The surface covered by this antibody Fv spanned two helices of its target, a DUF3253 domain-containing protein from Alphaproteobacteria, together with neighbouring loops and an acidic stretch toward the C-terminus. All structures and outcomes here were predicted by a model, and experiments might show otherwise.

Target sequence: MSETIEDLVFRLASERGLGKTICPTEAAKAAAEQRGEEDWHGRLSDVRAAAVRLARRGKLAVYRKGKPVDPNNFKGIYRIGLPAPDAADETEPEAEAVITDAERSDGGDD

Starting design: VH: QVQLQESGPGLVKPSQTLSLTCSFSGFSLNKYAVGVGWIRQPSGKGLEWLAHIYYGDDTDYNPSLKSRLTISKDTSKNQVSLKITSVTAADTAVYFCAHRNLLRLRKEYWGQGTLVTVSS VL: DIQMTQSTSSLSASVGDRVTITCRASQSIYKFLNWYQQKPGKAVKLLIYYASKLASGVPSRFSGSGSGTDYTLTISSLQQEDFATYFCQQDVLIPVTFGQGTKLEIK

Here is the predicted structure of the unmutated complex.
Amino acid sequence: MSETIEDLVFRLASERGLGKTICPTEAAKAAAEQRGEEDWHGRLSDVRAAAVRLARRGKLAVYRKGKPVDPNNFKGIYRIGLPAPDAADETEPEAEAVITDAERSDGGDD
Amino acid sequence: QVQLQESGPGLVKPSQTLSLTCSFSGFSLNKYAVGVGWIRQPSGKGLEWLAHIYYGDDTDYNPSLKSRLTISKDTSKNQVSLKITSVTAADTAVYFCAHRNLLRLRKEYWGQGTLVTVSS
Amino acid sequence: DIQMTQSTSSLSASVGDRVTITCRASQSIYKFLNWYQQKPGKAVKLLIYYASKLASGVPSRFSGSGSGTDYTLTISSLQQEDFATYFCQQDVLIPVTFGQGTKLEIK
């Protein structure tokens, strides 16, 4: 096979299109099929690593419950998709302005 | 407010190492979804991408130049550096650094550029 | 490498004209195409991302369209300040590549 798992994940997400996502299972099954492998479960970790690498570069995003998450720090069920364009979210904080509950307990602004 | 400013030597002799610094404010490279890249433009010509650096240790280089390029960051100084070894006249260009917030793709900021001339 | 081609290197137009600039990729880029504006002595400015989405602070007279390999930038009513060079750029594969640019000259 000439297509890497990273290229496969990127292609599948890109073909699905903006505003839609793929699940890791469908990517793992596609990766296994391309390699003549019957058991796709072993490809789930490769798909996750690929999704994380692509998200760190801004080519894709990792989604949980429909929202993009930090690719370096997430657990549980996730989906993979194109980065959502932020067309009008004037209320979305800058990354450094996101305040955790612990930080606010010390006297943050409202 | 995001701002970037390139600085470099102006004039470099052939075979030397060109060192460029991008100083920035309004963002941090240790935040997810942030990257900084270097792009150059020879006089009257198109844009050529050189390298990107992202949060963590992730870097990408233009393969045609990779053996001569090193991109690095100093988060305590809010700086990204690019080194190009063994320069020739072909490396004469305006050099830009650019920032991209990967969660807010509608915003991308470039510096004004710095000219580097490679000449004897 | 993905080659980005802007077949027109220079255009002349008058204030008020509708202007279209084209960009072709050597392979499908899945709408991962940006348009940039460059004016002499100024920082490069993002106009359009993801083929058709307007960047922050860009006037609505700018629009983008296209898919696959063929993309366009349109200025619906040209203004004096739109005199500039326009570049397309793909960010699907490394290396990131740009079109050669189209210089828009106001007649």

Binder residues are marked HC (heavy chain) or LC (light chain), and numbering runs sequentially along each chain. At the start, the light chain lay against target Phe10, Ser14, Leu18 and Leu82. The heavy chain formed salt bridges with target Arg56, Arg57 and Asp86 and covered the loop around target Pro71.

## Design 1: LC Tyr50Ala

LC Tyr50Ala, in CDR-L2, was predicted to be harmful relative to the start. The tyrosine had rested on target Leu18 and Leu82, a hydrophobic pair that a methyl group probably could not cover. The variant could not be placed reliably on the target and was dropped.

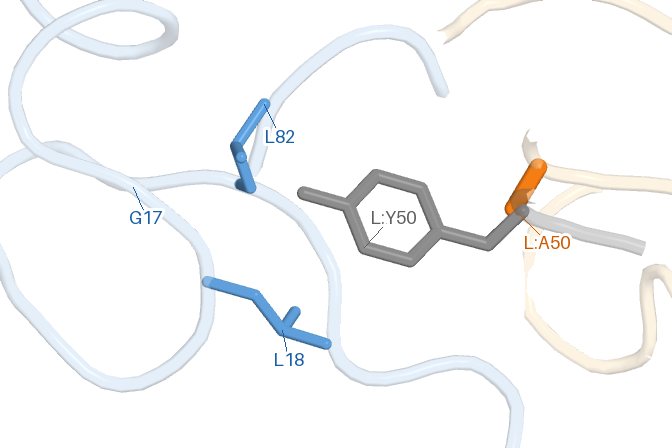
LC Tyr50Ala, with the old side chain in gray, the new one in orange and target Gly17, Leu18 and Leu82 in blue. These views use one predicted model apiece and draw its polar contacts as dashes; some don't hold up in repeat predictions, and the text doesn't count them.

## Design 2: LC Tyr30Gly

In CDR-L1, LC Tyr30Gly brought a predicted loss against the start. The ring had lain against target Ser14. Glycine removed that surface and may have loosened the loop, although its complex was too uncertain to interpret.

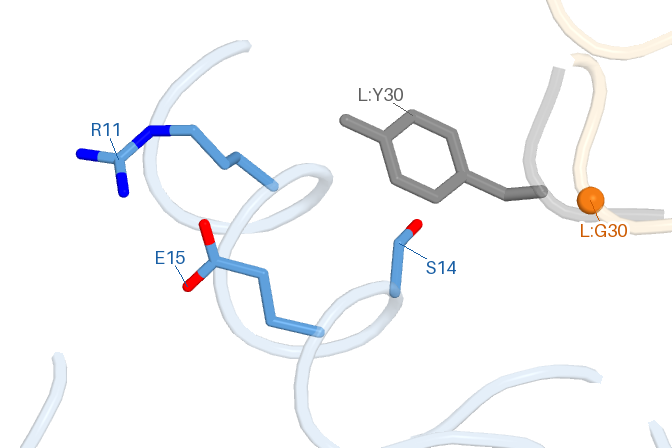
LC Tyr30Gly beside target Arg11, Ser14 and Glu15.

## Design 3: HC Arg104His

With HC Arg104His in CDR-H3, the antibody was expected to be a weaker binder, so the start remained the best design so far. Arginine had contacted target Glu92, and the shorter, mostly neutral histidine plausibly suited this acidic region less well. No dependable binding geometry emerged to check this.

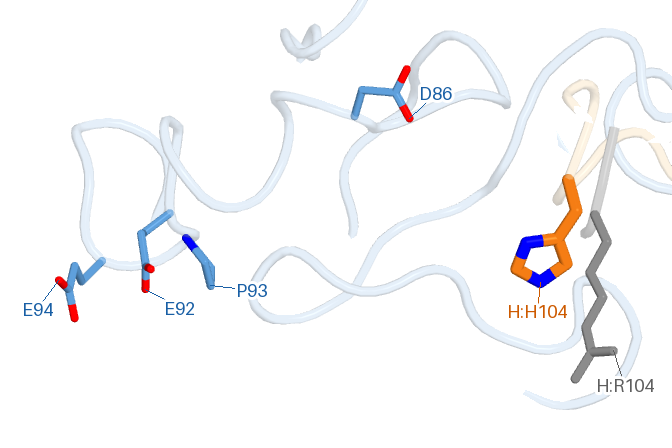
HC Arg104His with target Asp86, Glu92, Pro93 and Glu94.

## Design 4: LC Phe32His

LC Phe32His, in CDR-L1, gave a large predicted gain and was carried forward. Histidine kept the phenylalanine's packing against target Phe10 and Leu82 and added a hydrogen bond to target Ser14. A ring with polar nitrogens seemed well matched to a hydrophobic patch bordered by a hydroxyl.

The binder also shifted, which may have contributed. HC Ala33 formed a backbone-to-backbone hydrogen bond with target Arg56, and HC Leu102 exchanged contact with target Arg57 for Lys59.

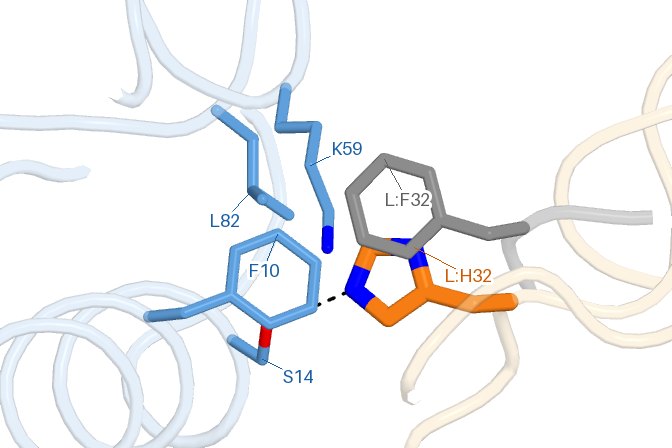
LC Phe32His among target Phe10, Ser14, Lys59 and Leu82.

## Design 5: LC Tyr30Arg

The predicted effect of LC Tyr30Arg was negative relative to design 4, now the best design so far. There, the tyrosine lay along target Arg11, Ser14 and Glu15. Arginine lost the Glu15 contact despite its complementary charge, and several heavy-chain contacts rearranged. Together with the glycine result, this suggested that the helix favored a broad ring here.

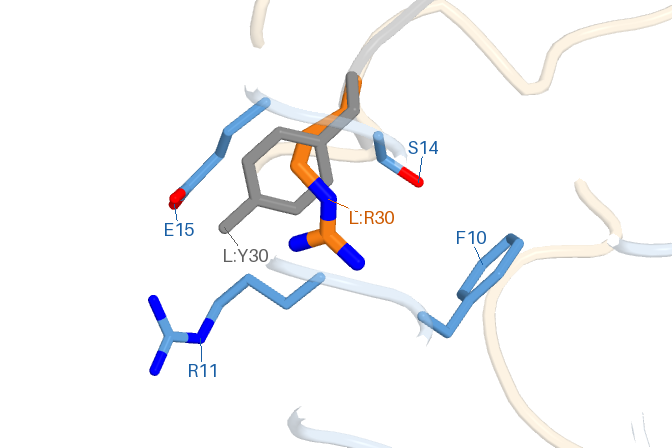
LC Tyr30Arg alongside target Phe10, Arg11, Ser14 and Glu15.

## Design 6: LC Val92Ile

LC Val92Ile, in CDR-L3, was predicted to be harmless, but offered no advantage and was not kept. Both side chains met target Phe10, while the backbone hydrogen bond to target Lys59 was absent with isoleucine. The extra carbon found no new partner.

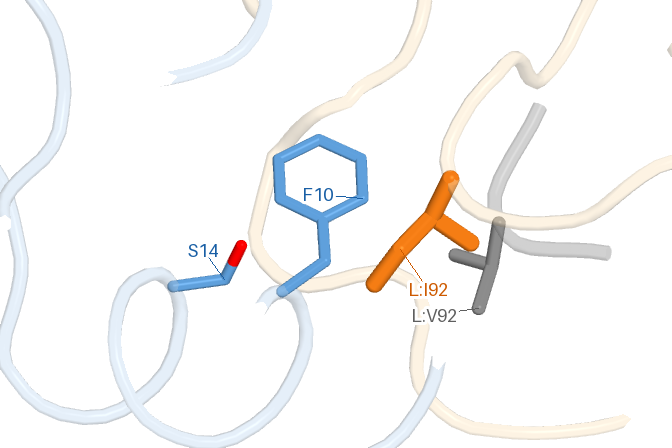
LC Val92Ile near target Phe10 and Ser14.

## Design 7: HC Tyr32Phe

With HC Tyr32Phe in CDR-H1, the modelled interface deteriorated relative to design 4. Tyrosine had contacted target Pro71 and Pro93, whereas phenylalanine settled on target Val69, Asp70 and Pro71 as the binder moved. The hydroxyl may have suited this partly polar site, though no specific hydrogen bond accounted for the difference.

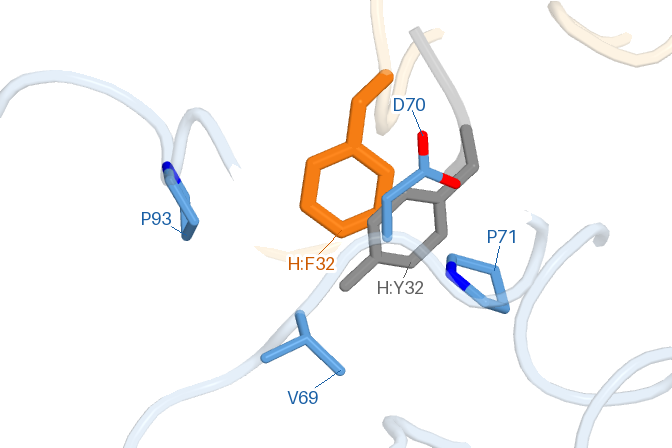
HC Tyr32Phe with target Val69, Asp70, Pro71 and Pro93, the earlier binder superimposed on the new pose.

## Design 8: LC Tyr50Met

LC Tyr50Met caused a large predicted loss against design 4. Where tyrosine had spanned target Leu18 and Leu82, methionine only grazed Leu82, and in the shifted complex LC His32 lost that leucine too. Since alanine had also fared poorly, the patch appeared to need tyrosine's shape or hydroxyl as well as hydrophobicity.

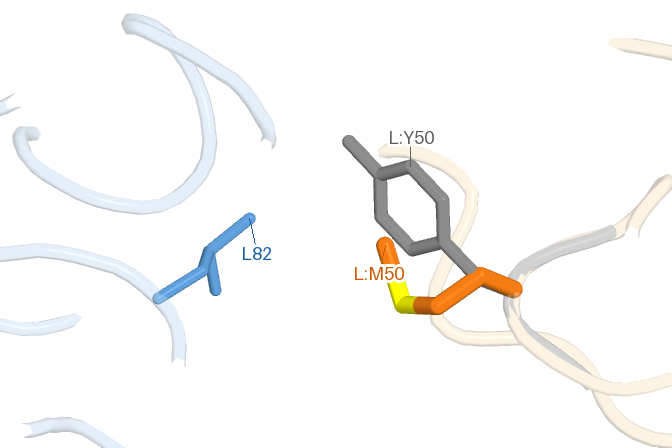
LC Tyr50Met and target Leu82, with the earlier binder overlaid on the new pose.

## Design 9: HC Ala33Ser

HC Ala33Ser, in CDR-H1, left predicted binding about level with design 4, and alanine stayed. The backbone hydrogen bond to target Arg56 disappeared as the binder moved, and serine found no lasting partner. That bond therefore seemed dispensable, or was offset by new contacts such as HC Tyr55 with target Asn72.

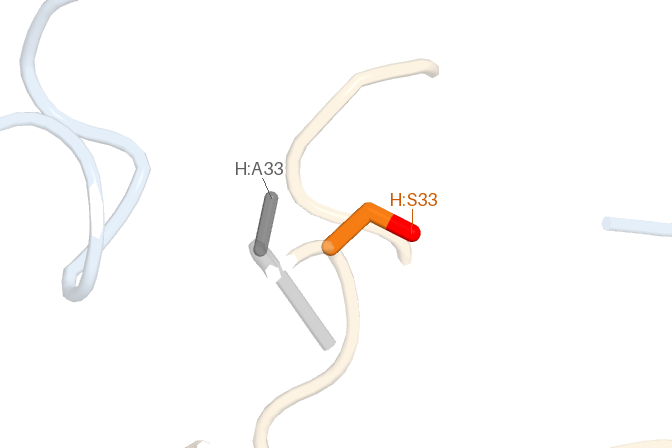
HC Ala33Ser, with the earlier binder overlaid on the new pose and no target residue near enough to draw.

## Design 10: HC Gly56Ser

The CDR-H2 substitution HC Gly56Ser was expected to give a weaker binder than design 4. Glycine had only brushed target Arg56, while serine packed against it and made a backbone hydrogen bond to it. The binder shifted and lost contacts elsewhere, but design 9 had tolerated those same losses, so the contacts did not explain the result.

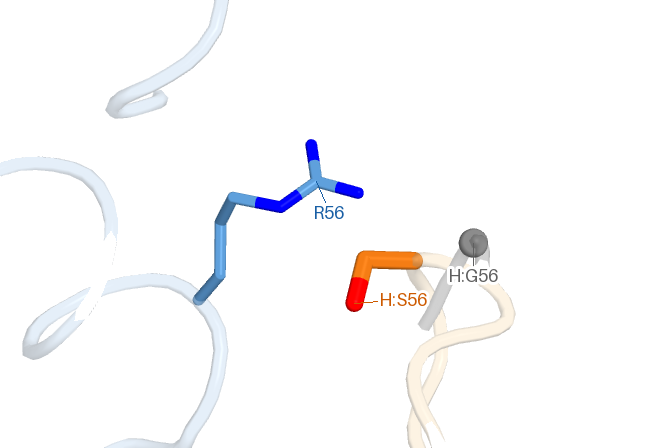
HC Gly56Ser next to target Arg56.

## Design 11: HC Ala33Leu

HC Ala33Leu was predicted to be neutral, leaving design 4 as the best design so far. The backbone bond to target Arg56 was again lost, and leucine made only glancing contact with target Pro93. Side-chain size apparently mattered little here.

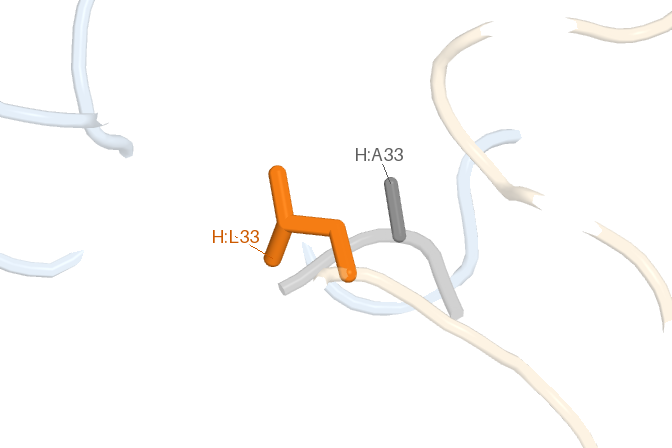
HC Ala33Leu, with the earlier binder superimposed on the new pose and no target residue within drawing range.

## Design 12: HC Leu102Gly

With HC Leu102Gly in CDR-H3, the modelled interface improved, and this substitution was kept alongside LC Phe32His. Leucine had pressed against target Gly58 and Lys59, whereas glycine only skimmed target Gly58 and Pro83. As the binder resettled, HC Arg100 gained a hydrogen bond to the backbone of target Arg57. Removing bulk, or freeing the backbone, may have let the loop fit better.

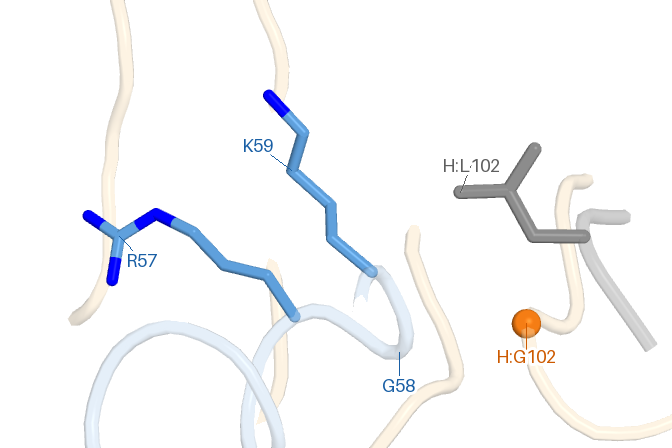
HC Leu102Gly beside target Arg57, Gly58 and Lys59.

## Design 13: HC Tyr32Trp

HC Tyr32Trp made little predicted difference to design 12, now the best design so far, and was not retained. Tryptophan kept the tyrosine's contacts with target Asp70 and Pro71 and added Val69. Unlike phenylalanine, both residues carry a polar group on the ring, which might explain why this exchange was tolerated.

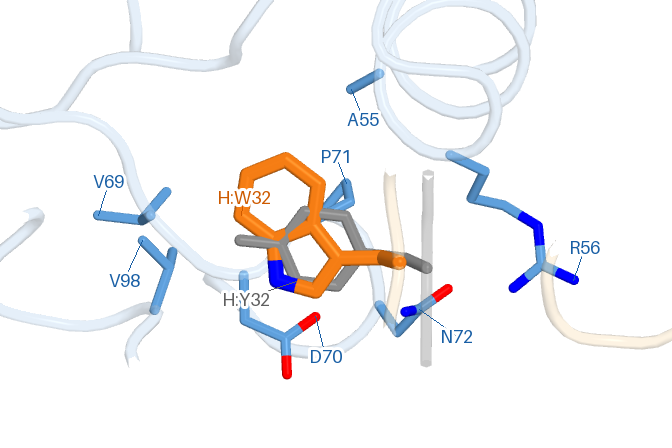
HC Tyr32Trp with target Arg56, Val69, Asp70, Pro71 and Asn72.

## Design 14: HC Gly56Ala

Neither a gain nor a loss was predicted for HC Gly56Ala, so glycine stayed. Both residues made only marginal contact with target Arg56, although HC Tyr55 moved off that arginine. Room for a methyl group suggested that serine's earlier penalty involved its hydroxyl.

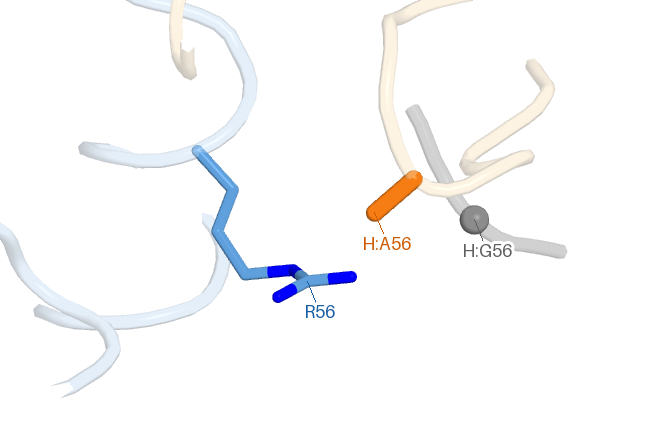
HC Gly56Ala near target Arg56.

## Design 15: HC Tyr54Phe

HC Tyr54Phe, in CDR-H2, was predicted to be harmless but did not displace design 12. Either ring lay against target Arg57. Aromatic faces pair well with arginine, and the hydroxyl seemed to add little.

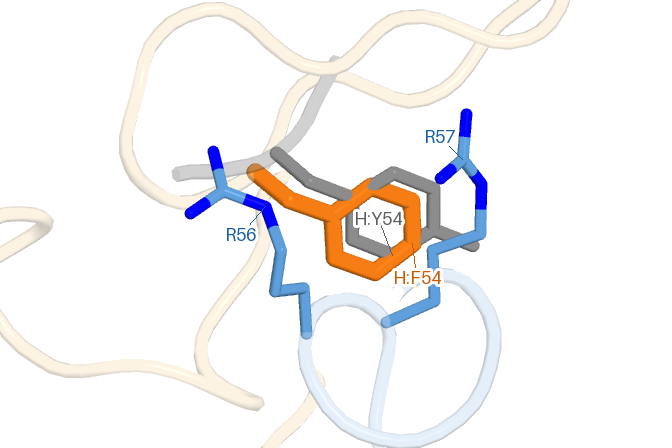
HC Tyr54Phe with target Arg56 and Arg57.

## Design 16: HC Leu103Ile

After HC Leu103Ile in CDR-H3, predicted binding was essentially unchanged, and leucine was retained. A faint contact with target Ala88 gave way to an equally faint one with target Ala84, as might be expected at the edge of an interface.

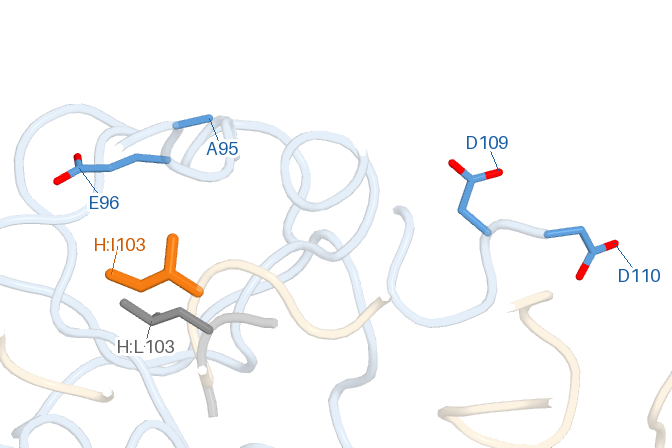
HC Leu103Ile with target Ala95, Glu96, Asp109 and Asp110.

## Design 17: HC Tyr55Gly

The predicted effect of HC Tyr55Gly, in CDR-H2, was neutral, so design 12 stood. Tyrosine had leaned on target Arg56 and Asn72, and glycine held no consistent contact. Neighbouring HC Gly56 gained a backbone hydrogen bond to target Arg56, perhaps compensating for the missing ring.

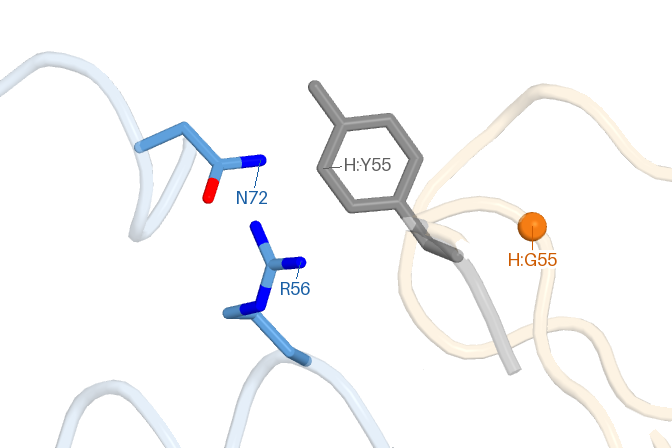
HC Tyr55Gly beside target Arg56 and Asn72.

## Design 18: LC Val92Tyr

LC Val92Tyr was predicted to be helpful and was added to design 12. Tyrosine preserved valine's packing against target Phe10 and its backbone hydrogen bond to target Lys59, and also reached target Arg11. The ring probably covered helix surface that valine and isoleucine could not. With the accompanying shift, HC Thr59 gained a backbone hydrogen bond to target Arg57, and HC Arg106 packed against target Asp86.

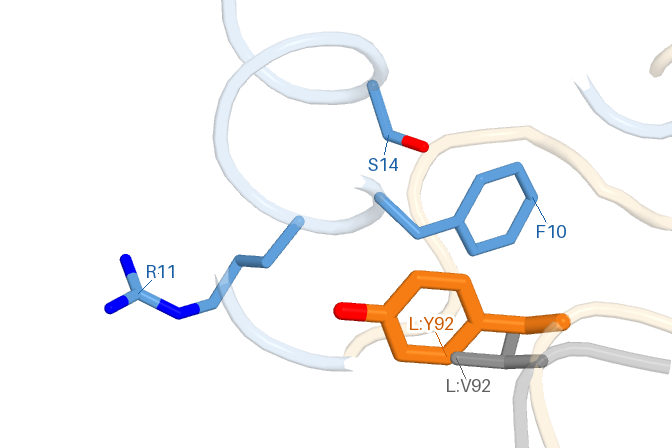
LC Val92Tyr alongside target Phe10, Arg11 and Ser14.

## What the predictions favored

Design 18 was the best overall. It combined LC Phe32His, HC Leu102Gly and LC Val92Tyr, had a confidently modelled interface and was expected to be a much stronger binder than the start.

Final design: VH: QVQLQESGPGLVKPSQTLSLTCSFSGFSLNKYAVGVGWIRQPSGKGLEWLAHIYYGDDTDYNPSLKSRLTISKDTSKNQVSLKITSVTAADTAVYFCAHRNGLRLRKEYWGQGTLVTVSS VL: DIQMTQSTSSLSASVGDRVTITCRASQSIYKHLNWYQQKPGKAVKLLIYYASKLASGVPSRFSGSGSGTDYTLTISSLQQEDFATYFCQQDYLIPVTFGQGTKLEIK

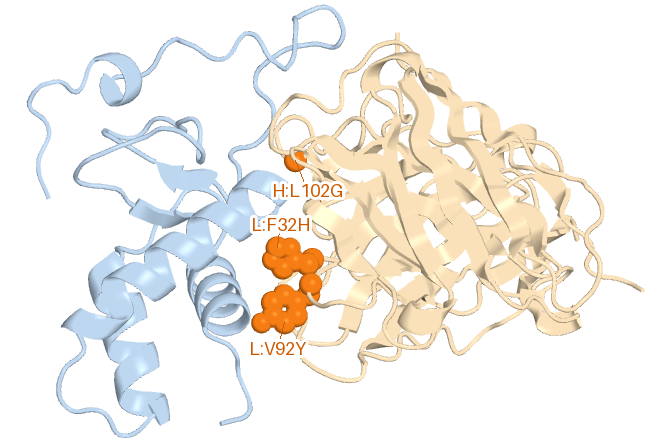
The final complex, with the target in pale blue, the binder in pale orange and side chains differing from the start as orange spheres.

On the light chain, the predictions favored rings bearing polar groups. LC His32 and LC Tyr92 shared target Phe10, with the histidine also bonding to target Ser14. In the final complex, LC Tyr30 lay along the same helix and hydrogen-bonded to target Glu15, while LC Tyr50 covered target Leu18 and Leu82 and bonded to the Leu18 backbone.

On the heavy chain, the favored design matched charges: HC Asp58 and HC Asp60 faced the target's Arg56–Arg57 pair, and HC Arg106 faced target Asp86, although none of these was varied. The predictions also preferred glycine to leucine at HC 102, and tyrosine or tryptophan at HC 32. HC 33, 54, 55 and 103 tolerated the substitutions tried.

The changes to avoid, according to the predictions, were replacing the rings at LC 30 or LC 50 with small or flexible side chains, and introducing phenylalanine at HC 32, serine at HC 56 or histidine at HC 104.